# Mutating a nanobody against ribosomal protein S17

The starting design was a nanobody that lay across the strands of ribosomal protein S17 from Pseudogymnoascus, using both its framework and its three CDR loops. All structures and binding effects described here were computed, not measured.

Target sequence: MSAPQSRVINAVVLTAGLMQKTVKVRIGGQKWNKHVRKYFNYPQTVLVHDPRSSLRAGDIIEISSGWRVSKSVRHVVSRIIAPFGEPIEARPSVMTEVERLEERRLKKEAKQLRRAKIGTEEKIEENA

Starting nanobody: EVQLVESGGGLVQAGGSLRLSCVASGIIPPDSIRAWYRQPPGNERDWVATIRGDYPYYADSVKGRFTVSRDNAKNTLYLQMNSLEPEDTATYYCWDIDFGIWGQGTLVTVSS

The predicted pose of the binder on its target:
Amino acid sequence: MSAPQSRVINAVVLTAGLMQKTVKVRIGGQKWNKHVRKYFNYPQTVLVHDPRSSLRAGDIIEISSGWRVSKSVRHVVSRIIAPFGEPIEARPSVMTEVERLEERRLKKEAKQLRRAKIGTEEKIEENA
Amino acid sequence: EVQLVESGGGLVQAGGSLRLSCVASGIIPPDSIRAWYRQPPGNERDWVATIRGDYPYYADSVKGRFTVSRDNAKNTLYLQMNSLEPEDTATYYCWDIDFGIWGQGTLVTVSS
Repeated sequence: MSAPQSRVINAVVLTAGLMQKTVKVRIGGQKWNKHVRKYFNYPQTVLVHDPRSSLRAGDIIEISSGWRVSKSVRHVVSRIIAPFGEPIEARPSVMTEVERLEERRLKKEAKQLRRAKIGTEEKIEENA
Repeated sequence: EVQLVESGGGLVQAGGSLRLSCVASGIIPPDSIRAWYRQPPGNERDWVATIRGDYPYYADSVKGRFTVSRDNAKNTLYLQMNSLEPEDTATYYCWDIDFGIWGQGTLVTVSS
């Protein structure tokens, strides 16, 4: 299977709550073993952004690639498939792509307003 | 390379039933996490059902109508689809989370 068809990757949450808004998950893979001449599963671990802290260890989830949060975090949760323990209704809702885009827009707008206010305050202090 | 092959799709009238099968070309661990997804025409692939060991999970849109199961002796994952609706028309794909692989899909068409 070529790379990311891509946008649909299932994962199991290994740890949650150890990092702010980030979980560690296991994703699948397979690798040829030349000595036994068979393919074996080859799981990998990645960090996934969980903006509302909706995930718990043991959850089966769907994640999306292409949402870069930092150097190390390039995936984001898109859906809880099978919650472990706490039911979905008792948790913060998983942030949708539309909600994530709106959050980025609002943060950019707020940053621009703060920069304008800081500039004004510097002029007042300079004159005082 | 371990591959997944879906079968059992076809044309069915609304209210009808189909059973989809997904056979793996190699041994998959009996406690693997396996899933069904579907891709309606012109839309993105969407989750249908997952099985973890013997415990099934379903999307709200299919609860009560679809049943996911496995036969480890036959290395096969099943999706029993009852009370089919035209909205269930899609290419159905199986997925194995531990191997990270998809099947090639089987088309299900539900006519009204």

Residues are numbered sequentially along each chain, without an antibody scheme. In the binder's framework, Tyr37 hydrogen-bonded to target Asn10 and Glu62, while Asp46 formed a salt bridge with target Arg79. CDR1 and CDR2 met target Ile60, and CDR2 also reached target Gly58, Ile81 and Ala82. CDR3 ran along target Gly28 to Gln30 and touched target Phe40 and Asn41. This design was the first baseline, the best design so far, against which a variant was judged.

## G100N

G100N left predicted binding about the same. In CDR3, Gly100 had only grazed target Gly28 and Gly29. Asparagine packed against Gly28, but binder Ile97 lost its backbone hydrogen bond to that residue, perhaps offsetting the new contact. The baseline stood.

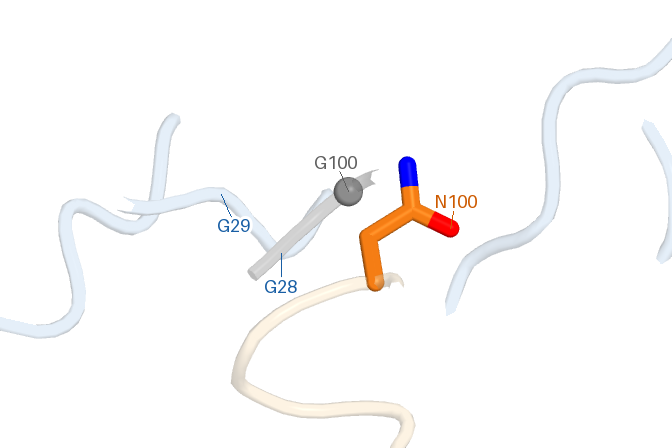
G100N beside target Gly28 and Gly29, with the old side chain gray, the new one orange and target residues blue. Throughout, dashed lines are the polar contacts of just the one model drawn; a bond that most other predictions lack is treated as absent in the text.

## F99W+G100N

F99W+G100N produced a predicted gain. Like the phenylalanine before it, binder Trp99 lay against target Phe40 and Asn41, although contacts with target Gly29 and Gln30 were lost. Binder Asn100 again met target Gly28. Since G100N alone had been neutral, the tryptophan probably made the difference, alone or together with the asparagine. Both mutations entered the baseline.

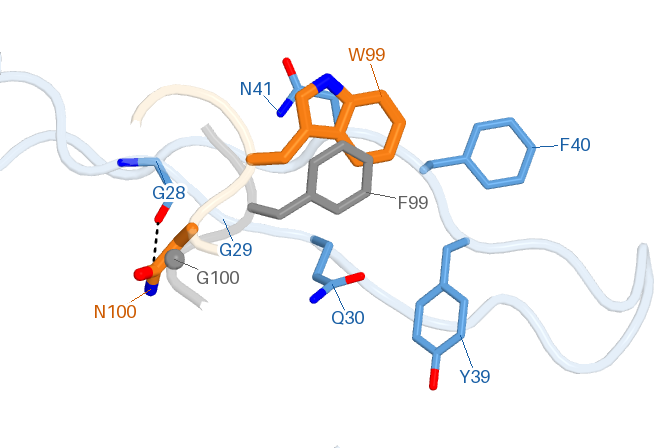
F99W+G100N with target Gly28 to Gln30 and Tyr39 to Asn41.

## R52F

The predicted effect of R52F was strongly negative. In CDR2, Arg52 had hydrogen-bonded to the backbone of target Gly58 and rested on target Ile60. Phenylalanine cannot donate that bond, a plausible cause, though the variant could not be placed reliably.

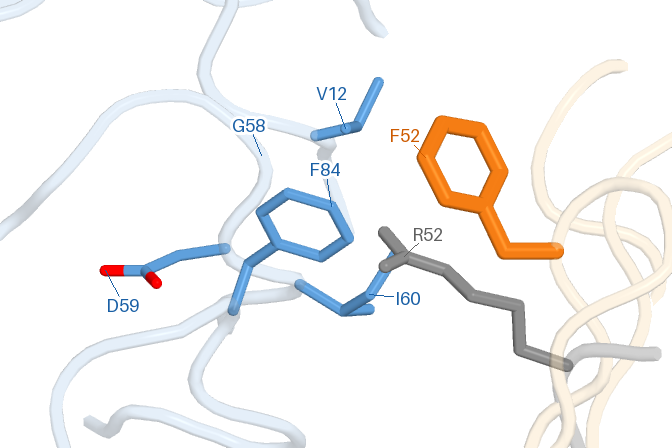
R52F near target Gly58, Ile60 and Phe84.

## Y57G+I97T+N100G

Y57G+I97T+N100G gave a predicted loss. Binder Tyr57 had covered target Ala82 and Pro83, while binder Ile97 and Asn100 had touched target Asn10 and Gly28, respectively. All three side chains shrank, which may have removed useful packing, but no dependable pose emerged and no single mutation could be blamed.

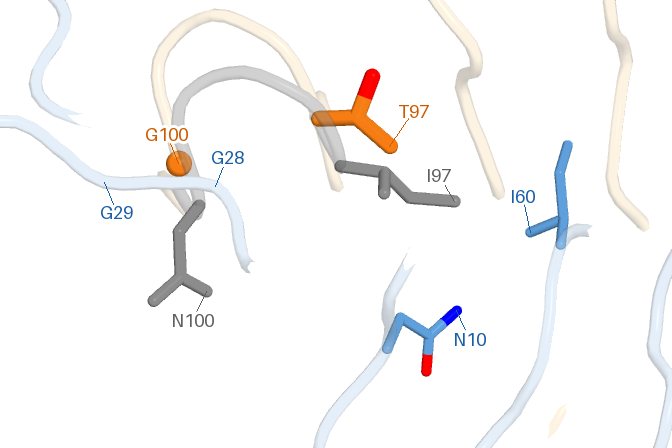
I97T and N100G laid onto the earlier pose, with target Asn10, Gly28, Gly29 and Ile60.

## D98K

D98K brought a large predicted gain and was carried forward. In CDR3, Asp98 had formed a salt bridge with target Arg26 and a backbone hydrogen bond with target Gly29. Lysine gave up both, kept a backbone bond to target Asn41 and packed against that residue.

Elsewhere, binder Thr50 gained a hydrogen bond to the backbone of target Ile81, binder Arg52 reached target Phe84, and binder Ile97 traded target Asn10 for Val12. Releasing the salt bridge may have let the wider interface settle more favorably.

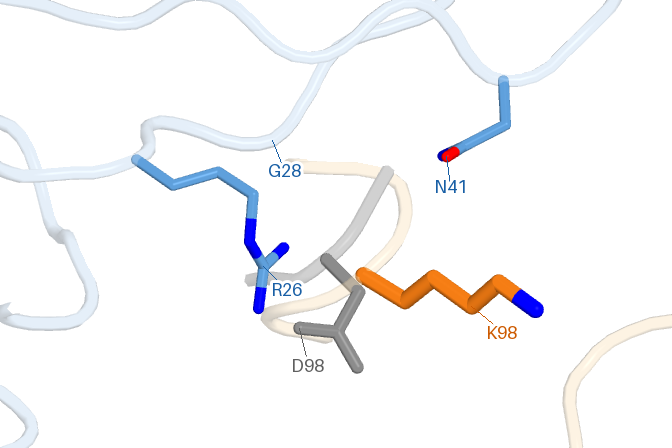
D98K with target Arg26, Gly28 and Asn41.

## I33V+D54G+I97L

The predicted effect of I33V+D54G+I97L was positive, and all three mutations joined the baseline. Val33 in CDR1 still touched target Ile60, and Leu97 in CDR3 still covered target Val12 and Ile60. Position 54 in CDR2 made no lasting contact before or after. The reshaped aliphatic side chains may have fitted this hydrophobic patch better, but the contacts did not reveal the cause.

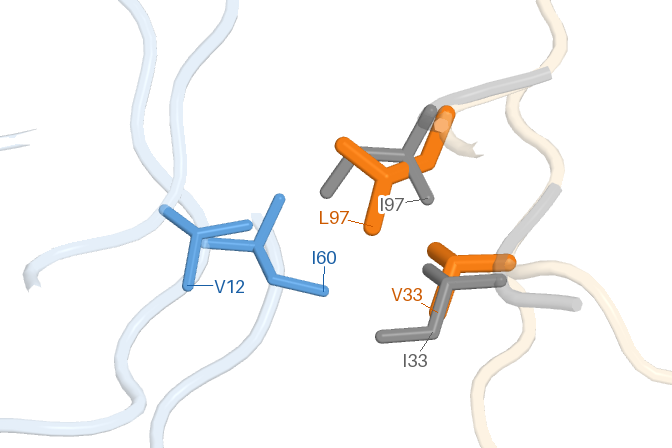
I97L and I33V with target Val12 and Ile60.

## P29F+R34M

P29F+R34M was neutral in the prediction and was not kept. Neither CDR1 position engaged the target steadily, before or after mutation, so the new hydrophobic side chains presumably had no target surface to cover.

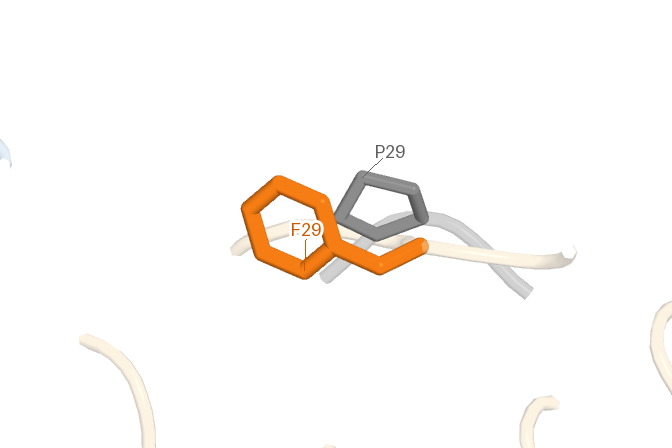
P29F, with no target residue near enough to draw.

## I28D

A predicted loss followed I28D. This CDR1 position had no stable target contact as either residue, yet binder Thr50 lost its bond to target Ile81 and binder Leu97 left target Ile60. Replacing a hydrophobic side chain with a charge may have disturbed the loop and affected the interface indirectly.

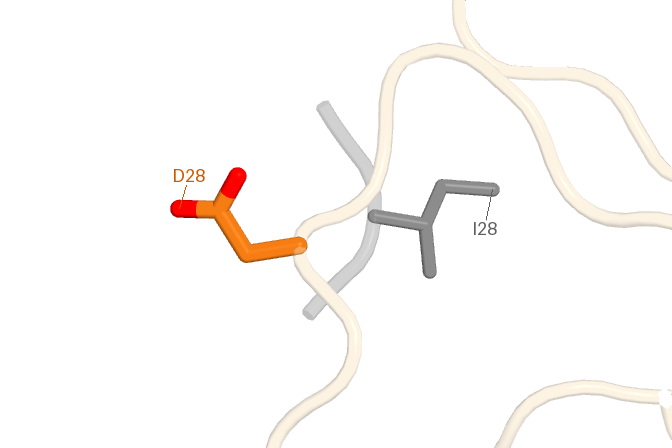
I28D, with the old binder laid onto the new pose and no target residue near enough to draw.

## L97M

L97M caused a large predicted loss. Methionine touched target Val12 and Ile60 just as leucine had, so local contacts did not explain the result. Farther away, hydrogen bonds from binder Tyr37 to target Glu62 and from binder Thr50 to target Ile81 disappeared. The longer, more flexible side chain may have altered how the binder sat.

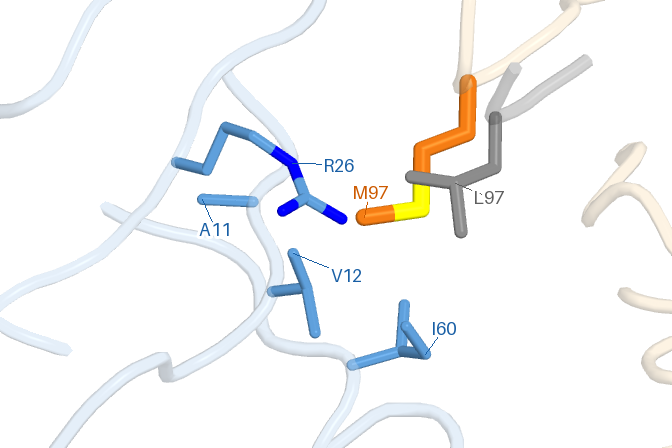
L97M among target Ala11, Val12, Arg26 and Ile60.

## T50N+R52H+W99F

For T50N+R52H+W99F, the predicted effect was strongly negative, and the pose was uncertain. In the baseline, binder Thr50 and Arg52 had bonded to the target backbone at Ile81, Gly58 and Ala82, while binder Trp99 lay on target Gln30, Phe40 and Asn41. Histidine lacks arginine's reach, making it a likely contributor in light of R52F, but the three effects were not separated.

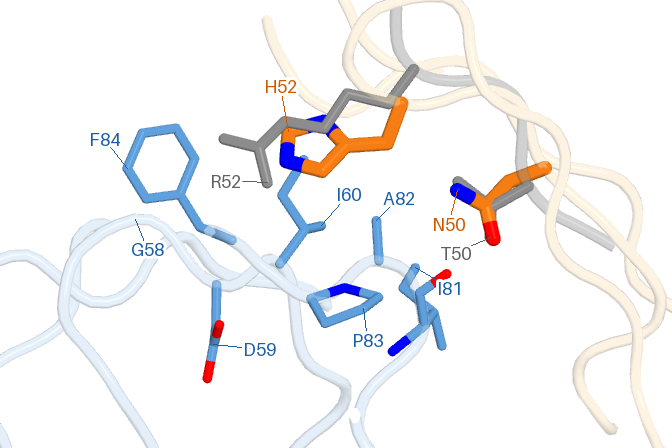
R52H and T50N laid onto the earlier pose, with target Gly58 to Ile60 and Ile81 to Phe84.

## Y57Q

Y57Q led to a large predicted loss. The tyrosine in CDR2 had spanned target Ala82 and Pro83, whereas glutamine reached only Ala82. The salt bridge from binder Asp46 to target Arg79 and the bond from binder Thr50 to target Ile81 also vanished. Aromatic rings stack well on proline, and this one may have steadied the surrounding interface.

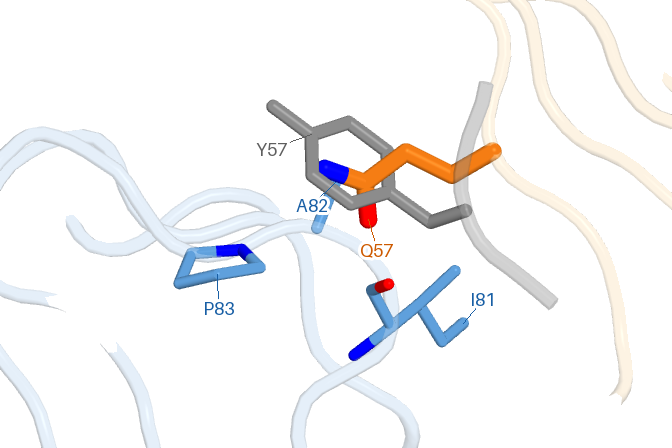
Y57Q beside target Ile81, Ala82 and Pro83.

## N100V

The predicted loss from N100V was large. Binder Asn100 had packed against target Gly28 and hydrogen-bonded to its backbone, while the valine variant had no reliable pose. Glycine had earlier done about as well as asparagine, so the missing bond was probably not the whole reason. Branched valine may have crowded the site or resisted a backbone shape that the other two adopt easily.

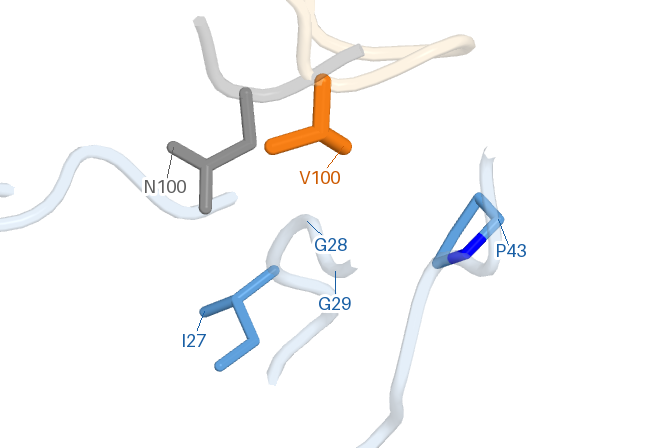
N100V with target Ile27, Gly28, Gly29 and Pro43.

## P29F+D31N+R34M

P29F+D31N+R34M made no appreciable predicted difference, and the baseline stayed. Some CDR3 contacts shifted, but none of the three CDR1 positions held the target in either form, consistent with P29F+R34M.

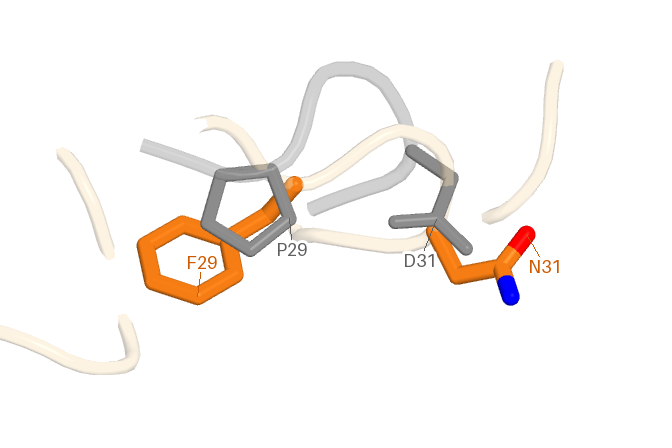
P29F and D31N, with no target residue near enough to draw.

## W99S

The predicted effect of W99S was neutral, and tryptophan was retained. Binder Trp99 had covered target Gln30, Phe40 and Asn41 and made a backbone hydrogen bond to Gln30, which serine merely brushed. The contacts did not explain this tolerance. Perhaps the ring mattered less after the intervening baseline mutations.

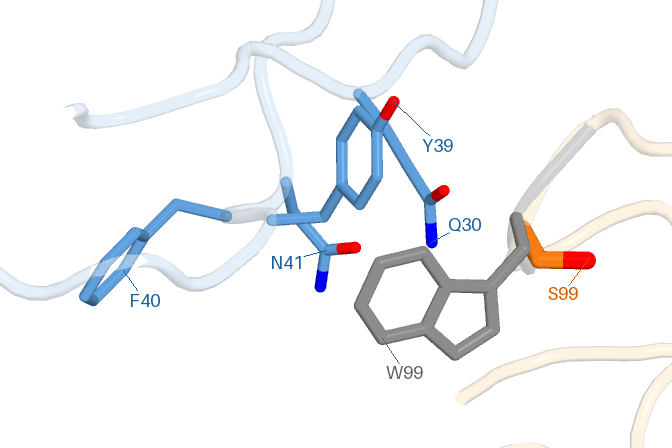
W99S near target Gln30, Tyr39, Phe40 and Asn41.

## V33L+Y57F+L97S

V33L+Y57F+L97S resulted in a large predicted loss. Binder Leu33 still met target Ile60, but binder Phe57 lost target Pro83, and binder Ser97 left target Val12 and Ile60. The pose shifted, and CDR2 lost hydrogen bonds to target Ile81 and Ala82. A small polar serine seems ill suited to a hydrophobic patch, although any of the mutations could have contributed.

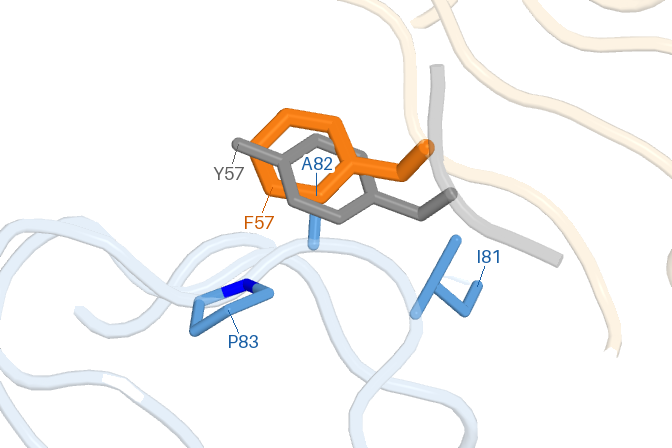
Y57F beside target Ile81, Ala82 and Pro83.

## R52V

R52V had a strongly negative predicted effect. Valine preserved contact with target Ile60 but lost arginine's hydrogen bonds to the target backbone at Gly58 and Ala82, along with packing on Ala82 and Phe84. Together with R52F, this suggested that hydrophobic contact could not replace a long hydrogen-bond donor.

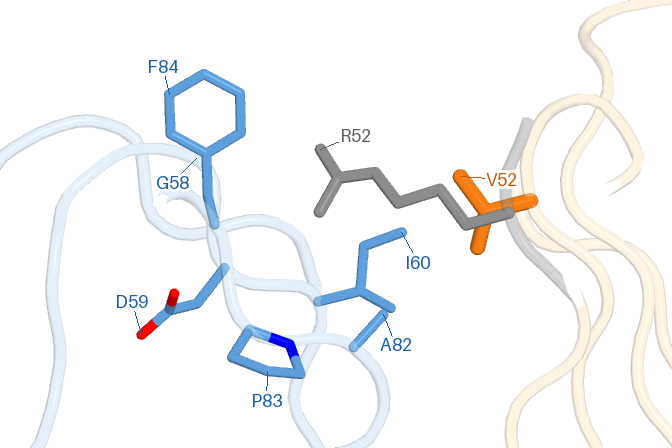
R52V with target Gly58 to Ile60 and Ala82 to Phe84.

## L97F+K98E+W99F

A large predicted loss accompanied L97F+K98E+W99F. Binder Phe97 kept target Val12 but exchanged Ile60 for Ala11 and Arg26, and binder Phe99 lost target Phe40. Binder Glu98 restored the salt bridge to target Arg26. The result fitted the idea that this bridge was unhelpful, though the bulky ring at position 97 could equally have been responsible.

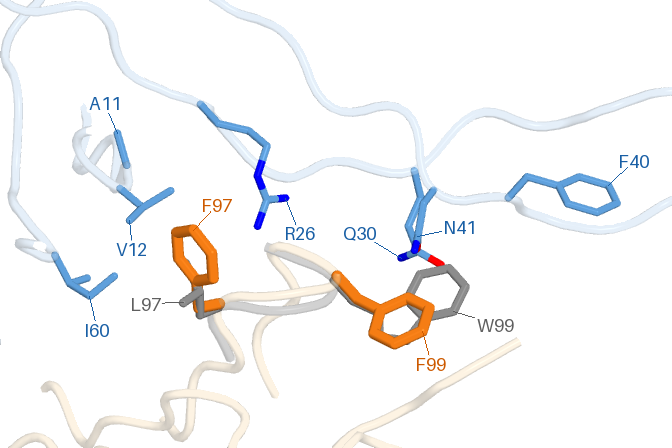
L97F and W99F with target Val12, Arg26, Gln30, Phe40, Asn41 and Ile60.

## W95L+W99T

With W95L+W99T, the predicted effect was negative. In CDR3, Trp95 had rested on target Asn10, which leucine scarcely reached, and Thr99 only skimmed the surface around target Gln30. Because W99S had been tolerated, losing Trp95 was the likelier cause, but that mutation was not tested alone.

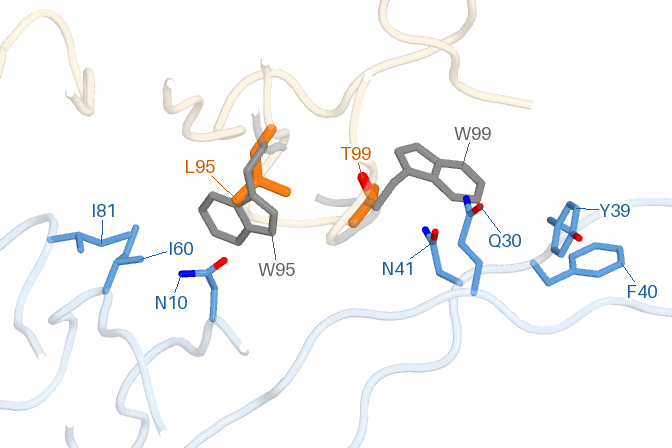
W99T and W95L with target Asn10, Gln30, Phe40 and Asn41.

## The resulting design and what the target favors

The best design carried I33V+D54G+I97L+D98K+F99W+G100N. It showed a large predicted gain over the start, with a confidently modelled interface.

Final nanobody: EVQLVESGGGLVQAGGSLRLSCVASGIIPPDSVRAWYRQPPGNERDWVATIRGGYPYYADSVKGRFTVSRDNAKNTLYLQMNSLEPEDTATYYCWDLKWNIWGQGTLVTVSS

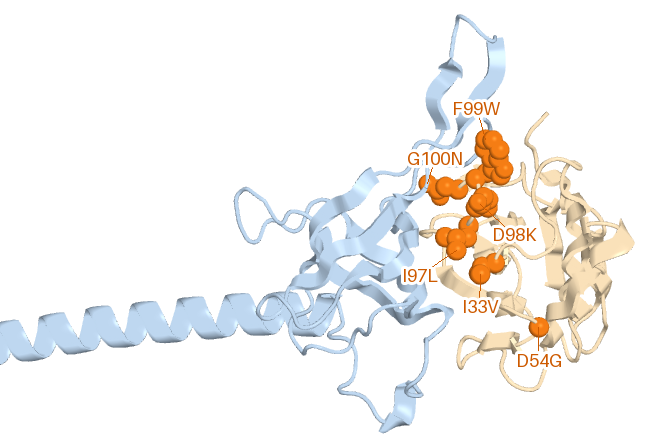
The whole final complex, with the target pale blue, the binder pale orange and side chains that differ from the start as orange spheres.

The predictions favored a CDR2 that gripped the target backbone, with Arg52 bonding to target Gly58 and Ala82, Thr50 bonding to target Ile81, and Tyr57 covering target Pro83. The hydrophobic patch at target Val12 and Ile60 suited branched aliphatic side chains, here binder Leu97 and Val33. Framework Tyr37, Asp46 and Trp47 also contributed contacts but were never varied.

Elsewhere in CDR3, the predictions favored lysine over aspartate at 98, asparagine or possibly glycine at 100, and probably tryptophan at 95, while position 99 tolerated serine. They argued against hydrophobic replacements for binder Arg52, glutamine at 57, methionine at 97, valine at 100 and, even without direct target contact, aspartate at 28.